How do you grip a surface that mixes greasy patches with charges of both signs? That is the problem on this DUF1858 domain-containing protein from Deferribacterales. The mostly helical site offers valines, a leucine and a proline, alongside arginine, lysine, glutamates and a cysteine-bearing loop. A binder has to cover the nonpolar parts without stranding polar groups that would otherwise bond to water.

Target sequence: MKISKDMIIVDVLRKYPKVVEVFEKFNMGCVSCLGVQNESIEKGCMMHGINPDELINELEKFINENY

Starting minibinder, 78 residues: SVQGQVRMLFAIQGAAHAILERPEQSRRELRAARSRLSRVENEAKRLRKATTDEMAKEDFNLIVHIAQFLMRKVDRLQ

Predicted complex (target, then binder):
């Protein structure tokens, strides 16, 4: 499964709900609470000072291991 | 509207989540957060069953999952 930085965070969560654990690990926990906002991974990472490549790698790894 | 119900439940979850991200919480705050999350879970399950909107069903399913995740976090903080 490939995750791209232009994907909308809530769309990823809808498909793979368990990844809320990954977002929490990166201190993006409130991302799940903003589920009605159409914020991309890239923008969310920018707003939180997070490297989107690091988050994407962890998301892909988690999805491969748990789905 | 069903979209308004989705947004309301997400907002209630978010308020509870913010309490859990604080450095410390009282027992009263943790009990209140858990109670709110339980009610959110139950309401999302009910609305998921009642709606014919397939996108809303996905959102209610996500709300249920997050509520369960956050209740586990509450239990770990006690």

The binder meets the target with its first and third helices, and each trial is made on the current lead and compared with it. All structures and mutation effects here come from computer prediction, not measurement.

## Trial 1: H17E

In the prediction, H17E appears to boost binding greatly. His17, on the binder's first helix, lies against target Gly29 and Cys33 and hydrogen bonds to the Gly29 backbone. Glu17 instead rests on Cys30 and Val31, bonding to the backbone of Val31 and Ser32 and also to Ser32 itself. Binder Phe69 picks up target Val31 too. The target turns from loop to helix here, and a carboxylate probably suits the free backbone NH groups typical of such a spot. H17E goes into the current lead.

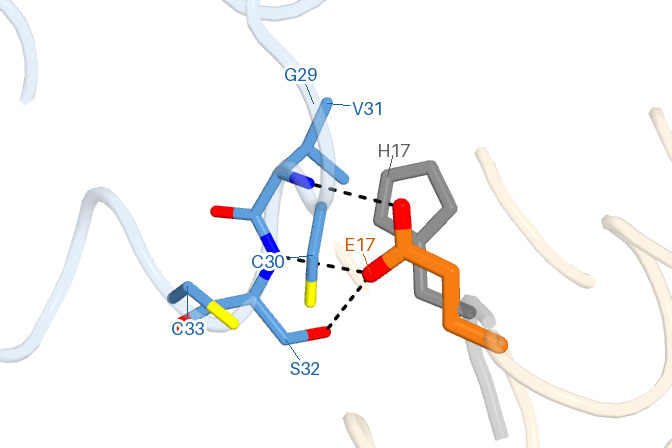
H17E beside target Gly29 through Cys33, with the old side chain gray, the new one orange and target residues blue. Here and below, any dashes link polar atoms that lie close in one sampled model; some don't hold up in repeat predictions, and the text doesn't count them.

## Trial 2: F69R

The predicted call on F69R is unfavorable. Phe69, on the third helix, covers target Val20, Glu21, Glu24 and Val31. Arginine forms salt bridges with both glutamates but loses both valines, while binder Phe10 and Gln13 gain contact with target Ser32. Exposed salt bridges compete with water, so they probably cannot repay the lost nonpolar packing.

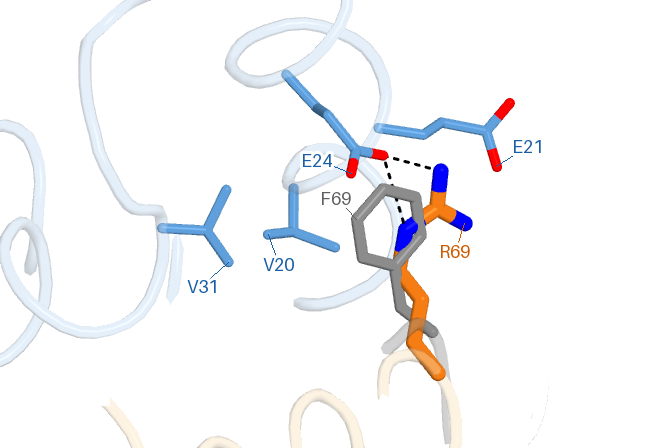
F69R with target Val20, Glu21, Glu24 and Val31.

## Trial 3: I63N

My guess from the model is that I63N leaves binding about unchanged. Neither side chain at this third-helix position keeps a steady contact with the target, which would explain the indifference. The current lead retains Ile63.

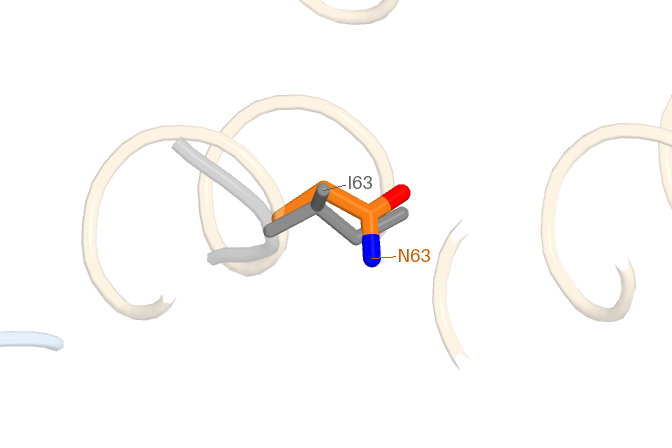
I63N, with no target residue near enough to be drawn.

## Trial 4: L62F

Modelling L62F suggests much poorer binding. Leu62, on the third helix, nestles against target Leu13 and Pro17. With phenylalanine, the model cannot place the binder reliably. Both residues are hydrophobic, so I suspect that the larger, rigid ring is the wrong shape for this space.

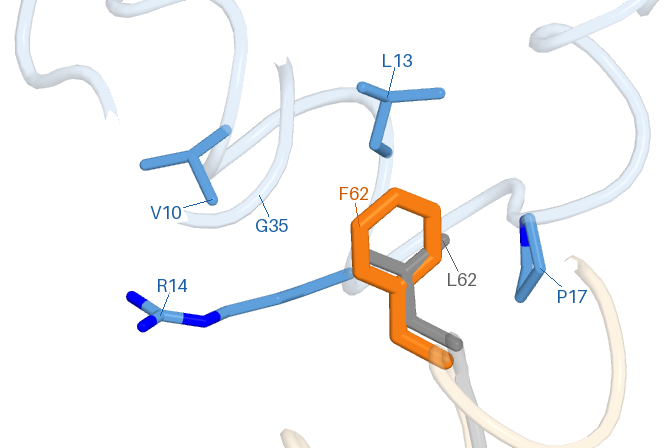
L62F with target Val10, Leu13, Arg14, Pro17 and Gly35.

## Trial 5: I66W

Following I66W, predicted binding is sharply reduced. Ile66 sits one helical turn beyond Leu62 and touches target Val31. The tryptophan variant has no dependable docked arrangement, plausibly because an indole is too bulky to fit between the two proteins.

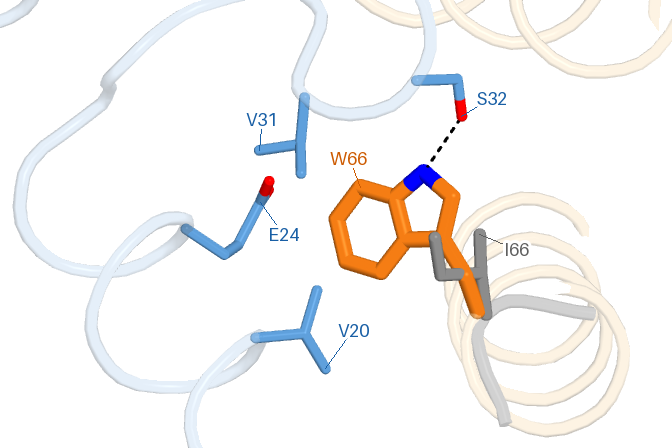
I66W with target Val20, Glu24, Val31 and Ser32.

## Trial 6: Q13E

Q13E appears to compromise binding badly in the model. Gln13, on the first helix, only grazes target Ser32, and glutamate makes no lasting contact. So small a change in contacts does not explain the penalty. One possibility is that a second negative charge, a turn away from binder Glu17, disturbs that residue's hydrogen bonding.

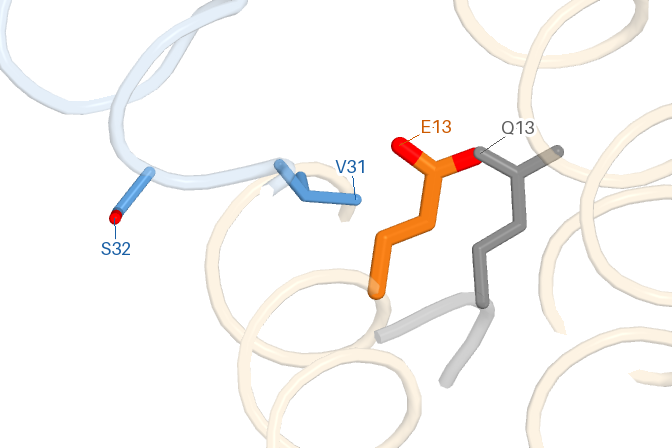
Q13E near target Val31 and Ser32.

## Trial 7: I66L

For I66L, the computed verdict is unfavorable. The binder side chain trades its contact with target Val31 for one with Val20. Leucine matches isoleucine in size but branches one carbon farther out. Taken with the tryptophan result, this suggests that position 66 needs a particular shape as well as hydrophobicity.

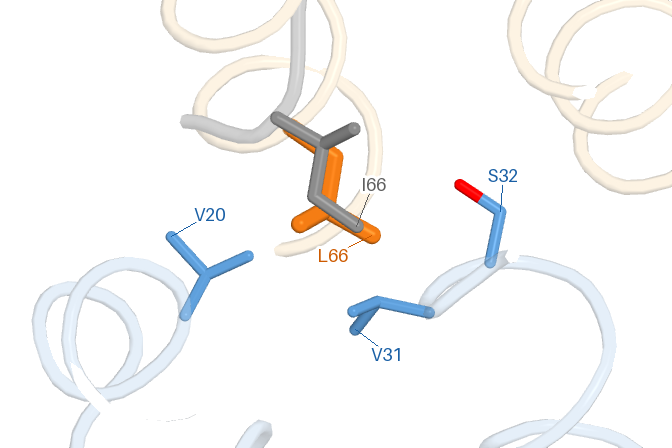
I66L with target Val20, Val31 and Ser32.

## Trial 8: L62Y

I expect from the prediction that L62Y weakens binding severely. The fit of binder Leu62 against target Leu13 and Pro17 gives way to a complex the model cannot settle on. Phenylalanine does the same without a hydroxyl, so the aromatic ring is the likelier culprit.

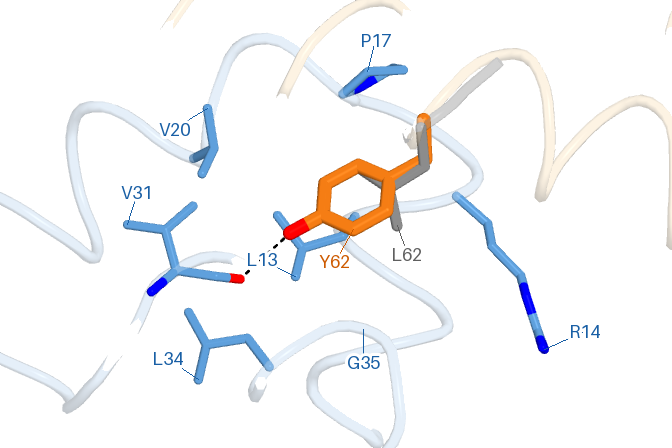
L62Y among target residues including Leu13, Arg14, Pro17, Val20 and Val31.

## Trial 9: E17P

Modelling E17P points to far poorer binding. Binder Glu17 supplies the hydrogen bonds to target Val31 and Ser32, and with proline no trustworthy binding mode emerges. Proline's side chain cannot form those bonds, and it may also distort the first helix because it lacks a backbone NH.

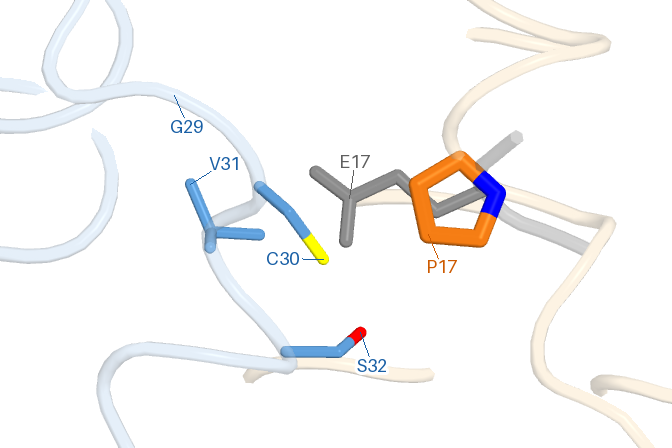
E17P laid onto the earlier design's pose, beside target Gly29, Cys30, Val31 and Ser32.

## Trial 10: M55R

After M55R, predicted binding is essentially unaltered. Met55, on the third helix, has no consistent partner on the target. Arginine reaches target Arg14 and lies against it, which also brings two positive charges together. The added contact and the repulsion may roughly cancel. The current lead stays as it is.

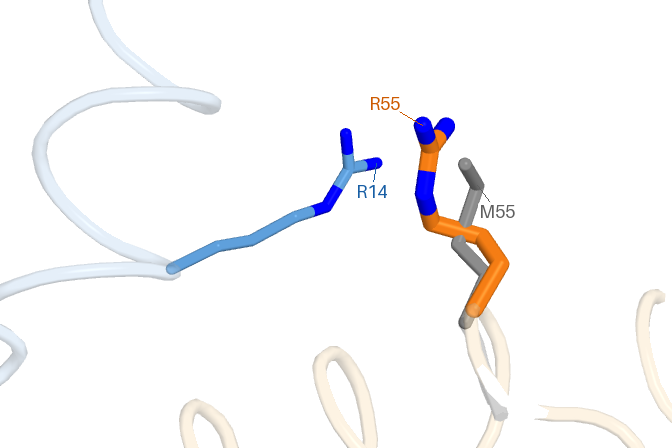
M55R next to target Arg14.

## Trial 11: F69N

As computed, F69N appears to compromise binding heavily. Binder Phe69 spans target Val20, Glu21, Glu24 and Val31, whereas the asparagine variant cannot be docked with any certainty. A short polar side chain presumably offers neither the ring's nonpolar cover nor arginine's salt bridges, which fits its faring worse than either.

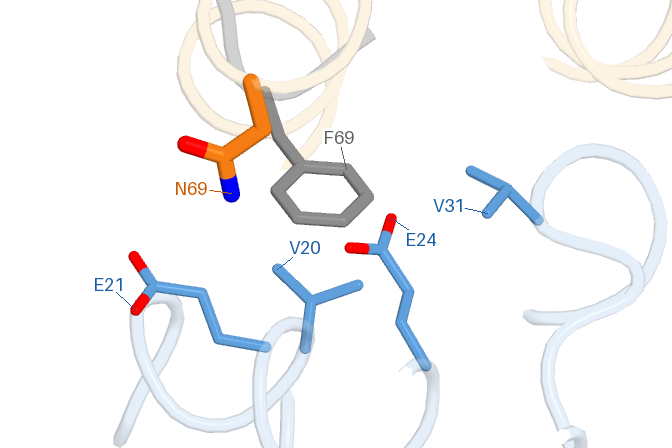
F69N with target Val20, Glu21, Glu24 and Val31.

## Trial 12: E58Q

The model's call on E58Q is favorable. Glutamate and glutamine at this third-helix position both lean on target Arg14, so the contacts do not explain the gain. Removing an acid beside an arginine looks odd, but Glu58 makes no salt bridge to it, while binder Asp59 does. Perhaps the amide keeps the packing without crowding two negative charges together. E58Q is carried forward.

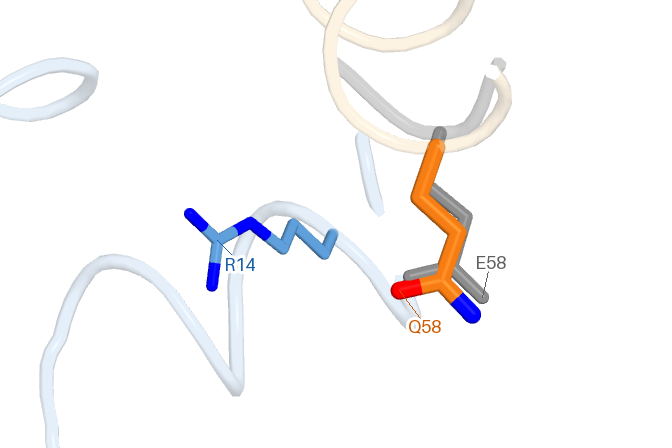
E58Q next to target Arg14.

## Trial 13: F10N

My reading of the prediction is that F10N weakens binding drastically. Phe10, on the first helix, lies over target Gly35 and Val36, where glycine's lack of a side chain can let a ring come close. Asparagine loses both contacts and the binder shifts. Binder Ile12 now meets target Val31, but Glu17 loses its packing on Cys30 and Val31 and its bond to the Val31 backbone. The ring seems to help hold the whole helix in position.

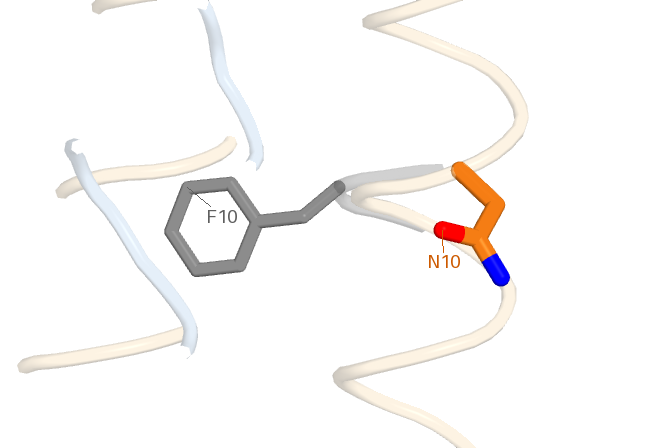
F10N with the old binder laid onto the new pose and no target residue close enough to be drawn.

## Trial 14: H65Y

Modelling H65Y suggests little change in binding. His65, on the third helix, touches target Pro17. Tyrosine keeps that contact, adds Lys18 and Val20, and hydrogen bonds to target Glu21. Meanwhile binder Phe69 loses Val20, so the new contacts may come at a neighbor's expense. The current lead keeps His65.

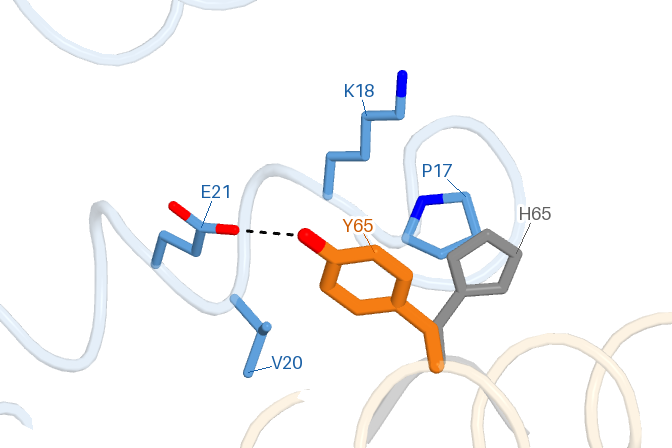
H65Y with target Pro17, Lys18, Val20 and Glu21.

## Trial 15: M55R+H65V

Following M55R+H65V, predicted binding is enhanced. In this background binder Met55 already touches target Arg14, and arginine keeps that contact despite the like charge. Val65 rests on target Pro17, as histidine does, and a compact nonpolar group may suit the proline ring without crowding Phe69. M55R alone is neutral in trial 10, but that precedes E58Q, and H65V is never tried alone, so the credit belongs to the pair. Both mutations join the current lead.

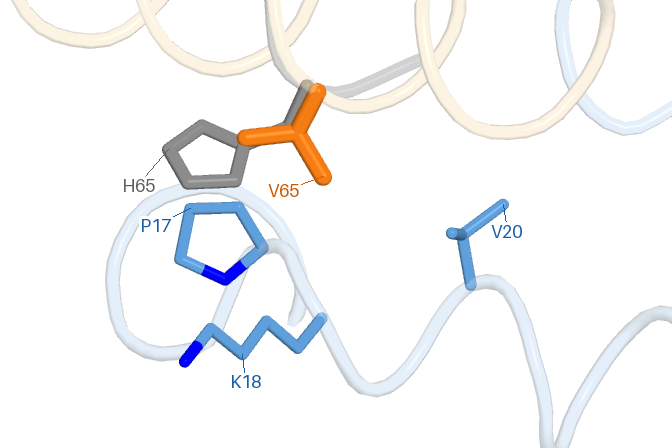
The H65V half of the pair, with target Pro17, Lys18 and Val20.

## Trial 16: E21P+D59G

In the model, E21P+D59G appears to damage binding severely. Binder Glu21, on the first helix, just brushes target Cys30, while Asp59, on the third, forms a salt bridge with target Arg14. The double mutant has no credible placement. It removes that bridge's acid and puts a residue that disfavors helices into each contacting helix, and this trial cannot separate those effects.

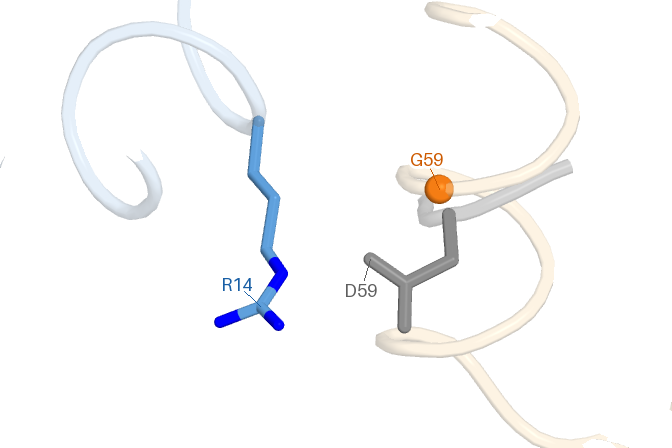
D59G from the double mutant, laid onto the earlier design's pose beside target Arg14.

## Trial 17: D59A

The computed verdict on D59A is strongly unfavorable. Alanine gives up the salt bridge to target Arg14 and makes no stable contact of its own. Farther along the helix, binder Ile66 loses target Val20, and Phe69 loses Val20 and Val31. Since alanine is comfortable in helices, the missing charge pair is the likely cause, and it may help seat the whole third helix. That loss could also account for trial 16, though E21P may contribute.

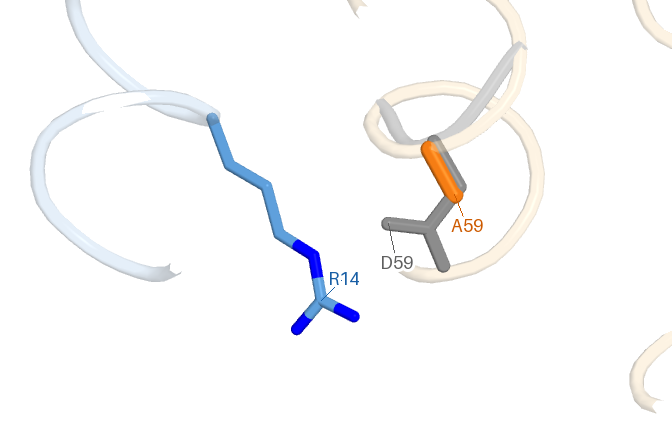
D59A next to target Arg14.

## Trial 18: L70G

Going by the model, I expect L70G to weaken binding greatly. Leu70, on the third helix, only skims target Val31 and Ser32. Glycine loses that touch, binder Phe69 comes off Val31, and binder Glu21 ends up near the like-charged target Glu24. New contacts from binder Phe10 and Gln13 to Ser32 do not compensate. Leucine may support the neighboring packing, or glycine may simply loosen the helix.

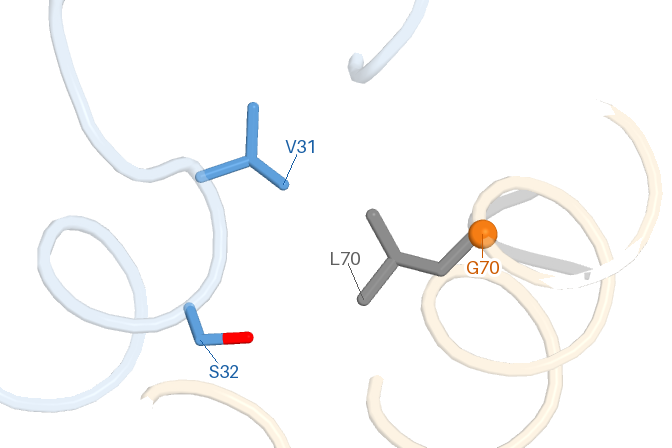
L70G near target Val31 and Ser32.

## The resulting design

The best design overall is the one from trial 15, carrying H17E+M55R+E58Q+H65V. It is predicted to bind far better than the start, with a confidently modelled interface.

Final sequence: SVQGQVRMLFAIQGAAEAILERPEQSRRELRAARSRLSRVENEAKRLRKATTDERAKQDFNLIVVIAQFLMRKVDRLQ

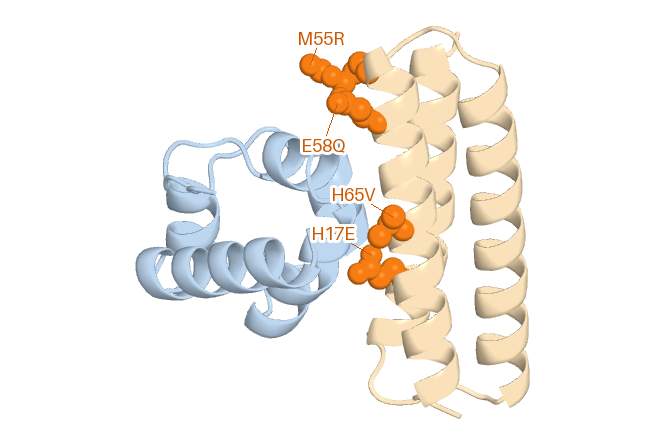
The whole final complex, with the target pale blue, the binder pale orange and side chains that differ from the start as orange spheres.

## What this target wants

The predictions favor a nonpolar center held between polar anchors. On the binder's first helix, that means a carboxylate at position 17 for target Val31 and Ser32, and a large hydrophobic side chain such as Phe10 over Gly35 and Val36. On the third helix, they favor an acid at position 59 paired with target Arg14, with neutral Gln58 beside it.

In the center, shape seems to matter as much as hydrophobicity. The favored set is binder Leu62 on target Leu13 and Pro17, Ile66 on Val20 and Val31, and Phe69 across both valines. Positions 55, 63 and 65 look more tolerant, with Arg55 and Val65 favored as a pair. Binder Arg72 and Lys73 form salt bridges with target Glu21 and Glu24, respectively, but no trial tests their worth.

The predictions argue against aromatic rings at binder position 62, tryptophan or even leucine at 66, polar replacements for Phe10 or Phe69, a second acid at 13, and losing the acid at 59. They also disfavor the proline and glycine substitutions tried in the contacting helices, even at a residue like Leu70 that hardly reaches the target.